# Recognizing an acidic surface on an archaeal deoxycytidine deaminase

A protein surface crowded with carboxylates poses a problem of solvation: its charged groups are well satisfied by water, and a partner must compensate for the water it displaces. This site on an archaeal deoxycytidine deaminase was such a surface, with glutamates and aspartates spread over strands and loops around a few nonpolar side chains. The starting design was a helical minibinder of 93 residues.

Target sequence: MFEPGSVVAEHITPVSEAQVQPNGVDLTAAAIYEQTEPGRIGTDGKTVGDRREIDADEGVFALAPGAYVLQYTETVHIPDGHVGFIYPRSSLMRNSCMLHTAVWDAGYEGKGEGLLEVHHEIEIEEDARVGQIVLADADHDDTYEGGYQGERIE

Starting binder: QYYNNEEYLERMRRRLQRSLRFLRNGPSADSENDNPAARRLRARRAGESLAERLARARRRARRLYNRLRRYLSGDGSDDDDDDFDDFLRRLRR

In silico complex, binder last:
Amino acid sequence: MFEPGSVVAEHITPVSEAQVQPNGVDLTAAAIYEQTEPGRIGTDGKTVGDRREIDADEGVFALAPGAYVLQYTETVHIPDGHVGFIYPRSSLMRNSCMLHTAVWDAGYEGKGEGLLEVHHEIEIEEDARVGQIVLADADHDDTYEGGYQGERIE
Amino acid sequence: QYYNNEEYLERMRRRLQRSLRFLRNGPSADSENDNPAARRLRARRAGESLAERLARARRRARRLYNRLRRYLSGDGSDDDDDDFDDFLRRLRR
């Protein structure tokens, strides 16, 4: 069962009424990065490659085709008994962009990031609504213990 | 749990400062972004009146100022336009 947007909003900070949808909450674009160095995925550890923050021109990110990491403005908490997913707003897809999520485990709290694929150049304003987080009821084993816990909320 | 975020606050401060510099000095000819989308954006902006660009920059600065104040206060109770206007008046002194 997917939660109502009003319930999802209780776990998102900050949030305005305009962001609340029937079964989710819109998330906004705080920052966009371009990776500049390779990362490594090993069997006993991982690293994310260095990246450069893309400056907005008078509050607008003007993006050429490419792959970017998009950081959300909002802090999200995934409550016990739930799993989270983020889907792109349709306006991104209608403009030849895709925003990908990982699975958001119960107990996670932080300002997450998504992979933004840009297949045709686009302008995205700072704090534009770009994705929507939904929460599903889930029986799960443990709570989130990954390395990104508390990321960007200290 | 802390709701303050040093990276987030520094980004908002940087954006506010950039917007305030725009209000004081007008548009800069230099840009770090040199891709086709950035060039089209700059061309469109060159066709706008300075008054329109300044009004947009003022609205952006007001939004950033109010967000910073709410974030640092911790309760988010006041979006006070008089505070921003007073802040701008003090900057012009």

All structures and changes in binding came from computation, not experiment. Each round applied one or more swaps to the running best, initially the starting binder. Residues belong to the binder unless marked as the target's.

## Round 1: R11D+L41Y+R56K

Together these swaps were predicted to be neutral and were set aside. Asp11 lost arginine's bonds to target Tyr33, Gln71 and Glu53, and Lys56 released target Glu58. Tyr41 kept leucine's packing partners, adding target Glu123 and a hydrogen bond to the backbone of target Asp57. The binder shifted and formed new salt bridges, so gains may have offset losses.

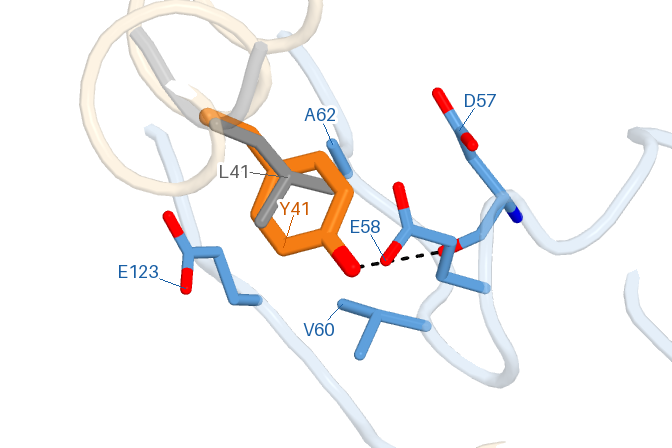
L41Y is shown with target Asp57, Val60, Ala62 and Glu123, the old side chain gray, the new one orange and the target's residues blue. These views use one predicted model apiece and draw its polar contacts as dashes; the text follows the consensus of the predictions, so the two can differ.

## Round 2: E32T

Predicted affinity hardly moved, and the swap was dropped. Neither side chain at this loop position held the target steadily, and the loss of some polar contacts from Arg18 and Arg45 carried no evident cost.

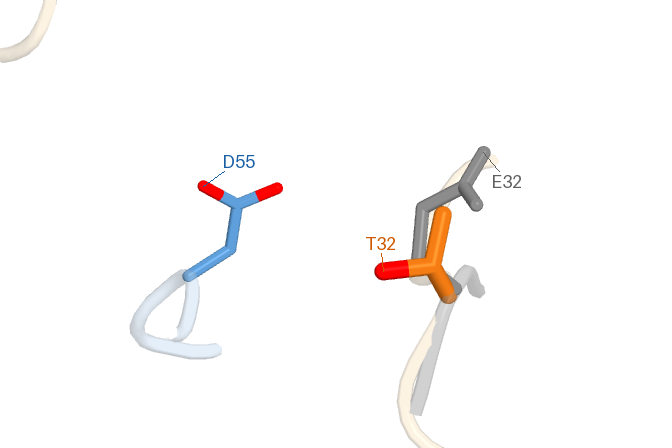
E32T is shown beside target Asp55.

## Round 3: N5L+A37H

The pair was predicted to be severely deleterious, and the binder could not be placed reliably. Asn5 had only grazed the target, whereas Ala37 in helix 2 had nestled against target Ala62, Leu63 and Glu121. Crowding by histidine was a plausible cause, though not an isolated one.

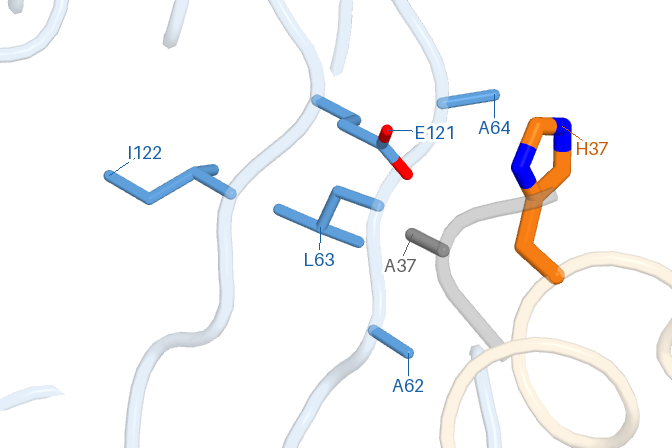
A37H is shown with target Ala62, Leu63 and Glu121.

## Round 4: R11K+R40H

This variant was inferior by the score. Lys11 in helix 1 kept the charge but merely brushed target Tyr33, Glu53 and Gln71, which arginine's branched guanidinium had engaged together. His40 replaced a salt bridge to target Glu121 with a hydrogen bond. Either change could have contributed.

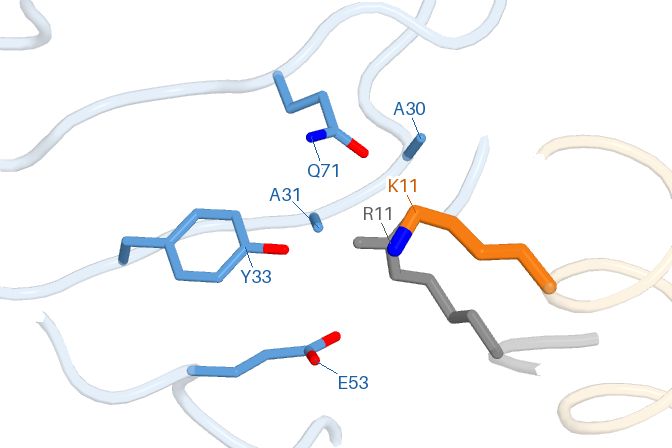
R11K is shown with target Tyr33, Glu53 and Gln71.

## Round 5: N5D+R45L

Predicted affinity increased, making this the running best. Leu45 in helix 2 gave up arginine's salt bridge and backbone hydrogen bonds but still lay against target Glu58, perhaps at a lower cost in desolvation. Asp5 put a complementary charge near target Lys111, though contact was marginal. The two contributions could not be separated.

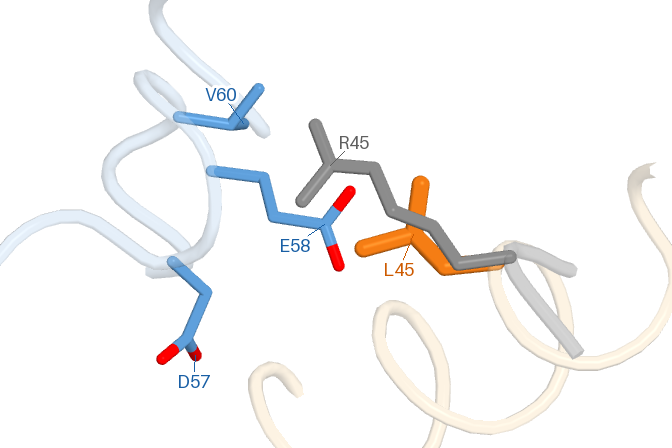
R45L is shown with target Asp57, Glu58 and Val60.

## Round 6: R11A+R67F

These swaps were predicted to be very harmful. Ala11 was too short to maintain arginine's polar network, while Phe67 in helix 3 traded a salt bridge with target Asp127 for packing against target Pro14. The binder shifted, and its new contacts apparently failed to compensate.

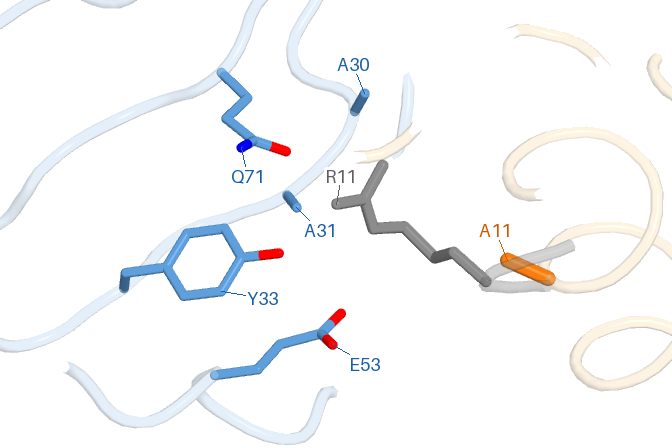
R11A is shown with target Ala31, Tyr33, Glu53 and Gln71.

## Round 7: R15K+R18E+R60A

Predicted affinity decreased sharply. Lys15 still paired with target Glu126 but lost the hydrogen bond to the backbone of target Ala30. Glu18 forfeited the salt bridge to target Asp55, and Ala60 left target Glu58 and Gly59. The binder moved, plausibly because several anchors and much positive charge had gone at once.

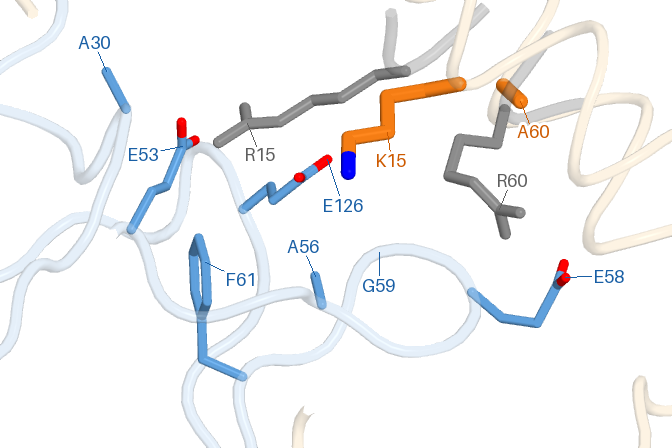
R15K+R60A is shown with target Ala30, Glu58, Gly59 and Glu126.

## Round 8: N33S

The swap was predicted to be harmless but was not retained. The shorter Ser33 lost asparagine's hydrogen bond to the backbone of target Asp55, suggesting that this loop contact contributed little.

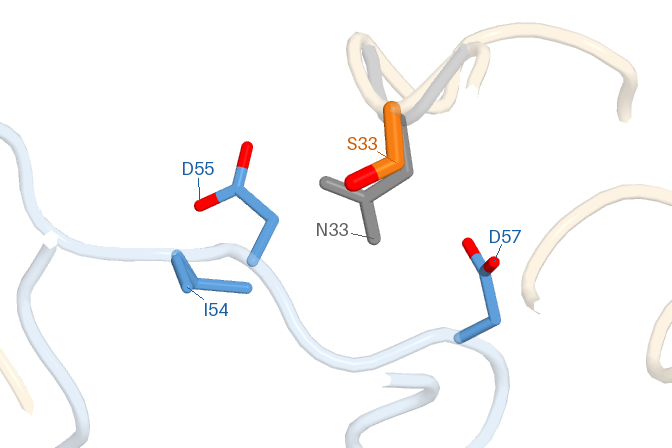
N33S is shown with target Ile54, Asp55 and Asp57.

## Round 9: R15Y+A37D

The variant was far inferior by the score, with no dependable binding geometry. Tyrosine could not reproduce Arg15's salt bridges to target Glu53 and Glu126, and aspartate introduced a like charge where Ala37 had touched target Glu121. Either might have unsettled the interface.

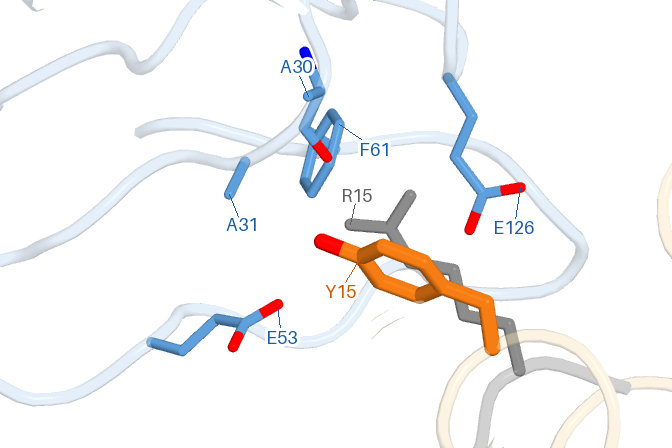
R15Y, laid onto the earlier design's pose, is shown with target Ala30, Glu53 and Glu126.

## Round 10: M12K

This swap was predicted to be strongly deleterious. Met12 in helix 1 had lacked a steady partner, whereas Lys12 formed salt bridges with target Glu126 and Asp127. Elsewhere, among other changes, Arg53 parted from target Glu58 and Ala37 from target Leu63. Those losses may have mattered, since the local contacts did not explain the result.

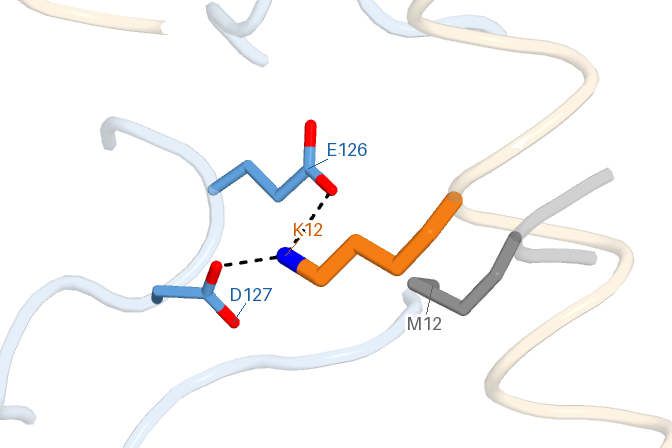
M12K is shown with target Glu126 and Asp127.

## Round 11: E32K

The charge reversal was predicted to be neutral, and the running best stood. It removed a carboxylate close to target Asp55, but Lys32 only skimmed that residue. Relieving the repulsion was apparently insufficient.

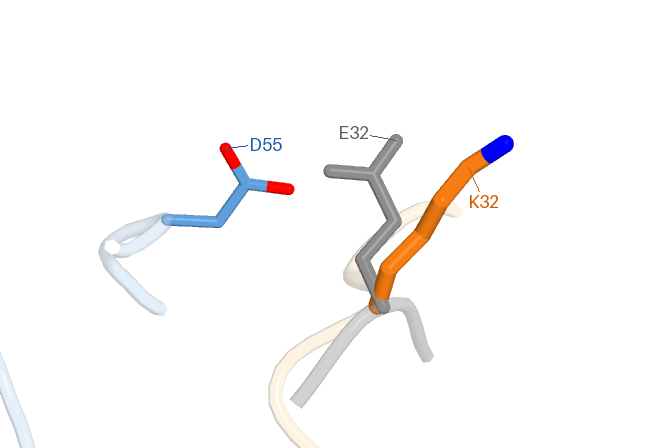
E32K is shown beside target Asp55.

## Round 12: R53N

Predicted affinity decreased greatly. Arg53 in helix 3 had paired with target Glu58, while the short, uncharged Asn53 found no lasting partner. Arg11 also lost contact with target Ala31 and Tyr33, suggesting that the salt bridge had helped seat the wider interface.

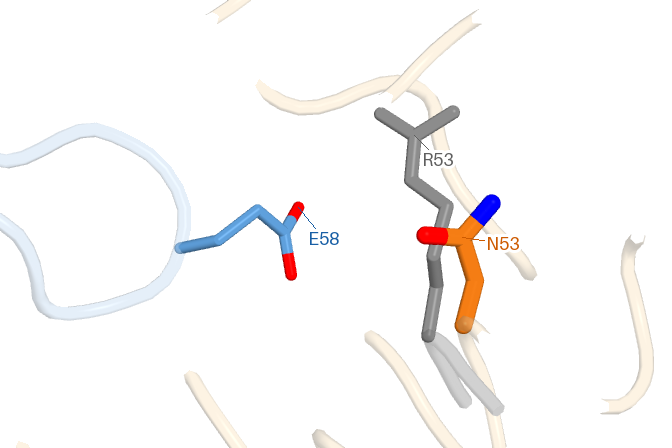
R53N is shown beside target Glu58.

## Round 13: R14E+A37L+R44Y

The combination was predicted to be highly harmful, and no trustworthy complex emerged. It removed the cations paired with target Glu53 and Glu123 and enlarged the closely packed Ala37. Both electrostatics and crowding could have been responsible.

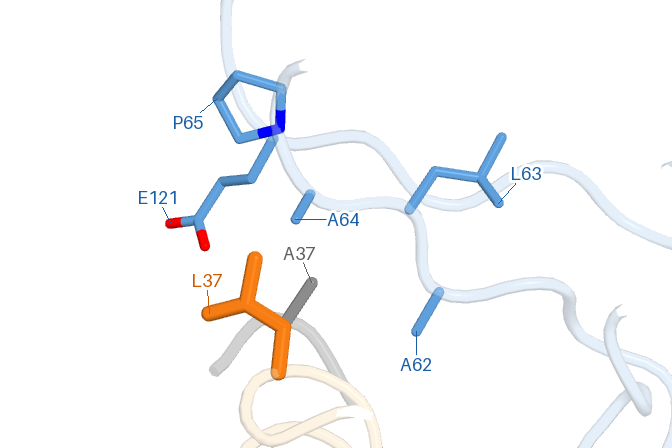
A37L is shown with target Ala62, Leu63 and Glu121.

## Round 14: R11Y+R40Q

By the score, this pair was markedly inferior. Tyr11 lay against target Ala30, Ala31 and Glu53 and made a backbone hydrogen bond, while Gln40 scarcely reached target Glu121. Both positions lost their salt bridges, for which aromatic packing seemed a poor substitute.

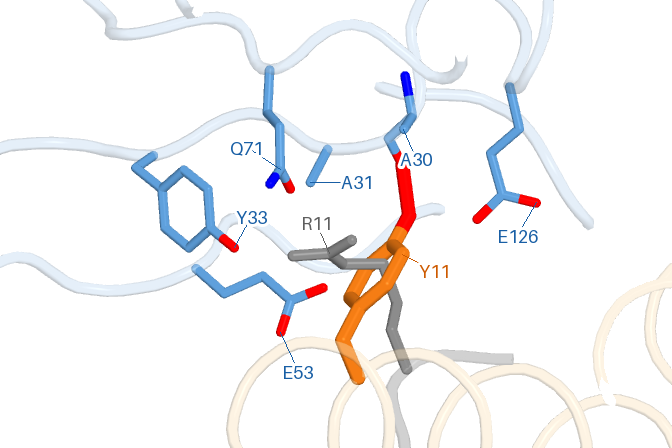
R11Y is shown with target Ala30, Ala31 and Glu53.

## Round 15: R14Y+L41I+R53H

A large decrease in predicted affinity followed, and the binder's placement became uncertain. Arginines that had paired with target Glu53 and Glu58 were gone, and a β-branched isoleucine replaced the leucine resting on target Val60 and Ala62. Round 12 made the loss of Arg53 a likely contributor, without clearing the other swaps.

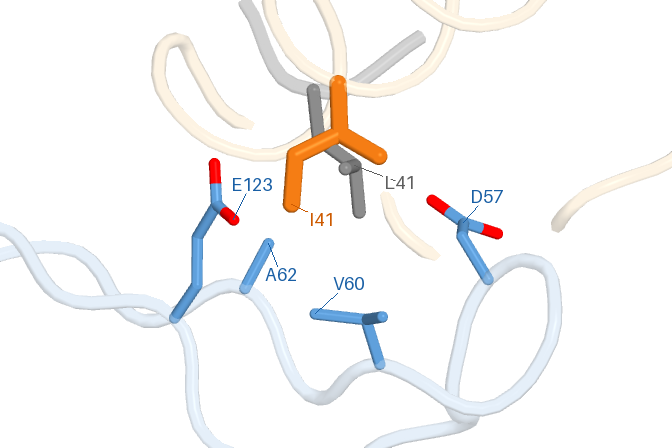
L41I is shown with target Val60, Ala62 and Glu123.

## Round 16: F22V+E32T+R44K

These swaps were predicted to be beneficial and were carried forward. Val22 gave up phenylalanine's contact with target Glu58, and Lys44 preserved the salt bridge to target Glu123. Thr32 replaced a like-charge approach to target Asp55 with a backbone hydrogen bond, while Asn33 settled against target Ile54 and Asp55. A better-seated loop might explain the gain, although E32T alone had been neutral in the starting binder.

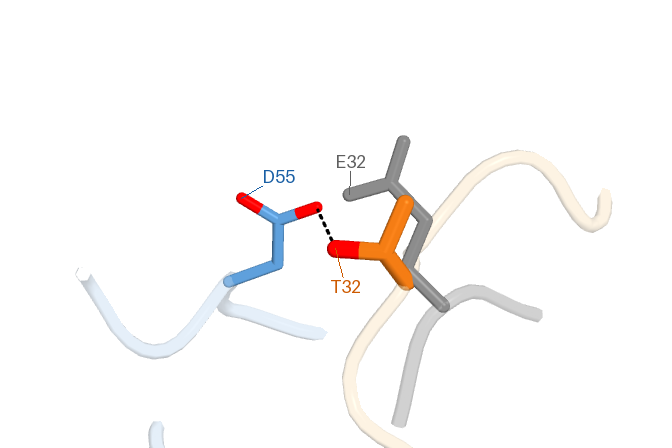
E32T is shown with target Asp55.

## Round 17: M12K

On this background the swap was predicted to be helpful and gave a new running best. Lys12 turned methionine's glancing contact with target Asp127 into a salt bridge, without the wider rearrangement of round 10. The three intervening swaps presumably let the binder accommodate it, though the contacts did not reveal how.

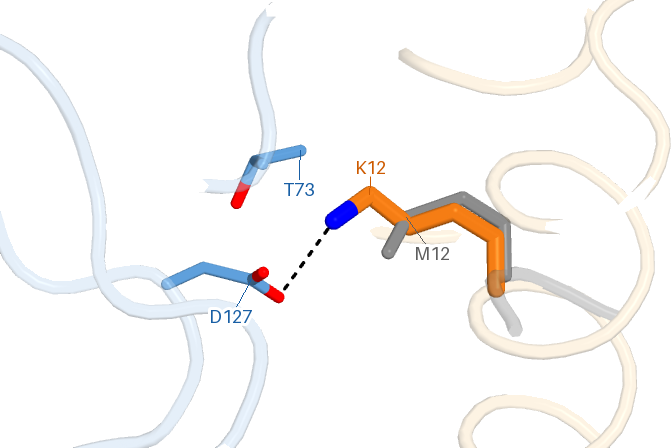
M12K is shown with target Thr73 and Asp127.

## The resulting design

The overall best came from round 17 and carried N5D+M12K+F22V+E32T+R44K+R45L. It was far superior to the start by the score, and its interface was modelled with confidence.

Final binder: QYYNDEEYLERKRRRLQRSLRVLRNGPSADSTNDNPAARRLRAKLAGESLAERLARARRRARRLYNRLRRYLSGDGSDDDDDDFDDFLRRLRR

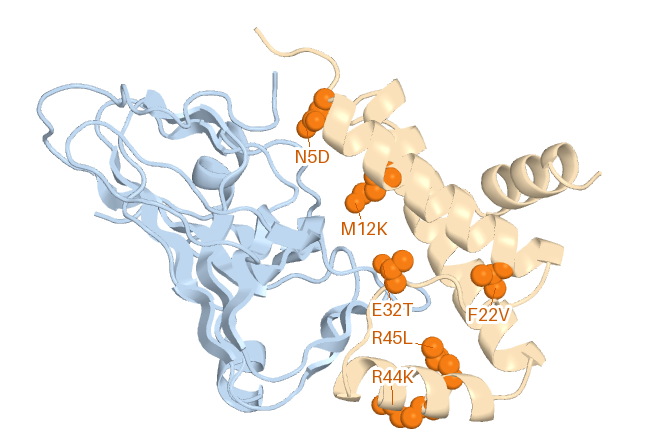
The final complex is shown with the target pale blue, the binder pale orange and the side chains that differ from the start as orange spheres.

## What this target wants from a binder

The predictions favored well-placed cations around a compact nonpolar contact. Arg11, Lys12, Arg15 and Arg18 in helix 1 paired with target Glu53, Asp127, Glu126 and Asp55, respectively. In helix 2, Arg40 and Lys44 met target Glu121 and Glu123, while Ala37 and Leu41 covered the target strand around Ala62, and Leu45 rested on target Glu58. In helix 3, Arg53 paired with target Glu58 and Arg60 with target Glu126. The acidic Asp5 and Glu7 complemented the target's basic Lys111, and an uncharged Thr32 suited the loop beside target Asp55.

The clearest single-swap evidence argued for keeping Arg53. The predictions also favored arginine at positions 11 and 15 and disfavored bulk or negative charge at 37, although these lessons came from combined swaps, and one combination tolerated losing Arg11. Positive charge alone guaranteed nothing: Arg45 was dispensable, Lys32 brought no gain, and Lys12 raised predicted affinity in only one of two backgrounds. Above all, the predictions discouraged removing several salt-bridging arginines together without supplying compensating contacts.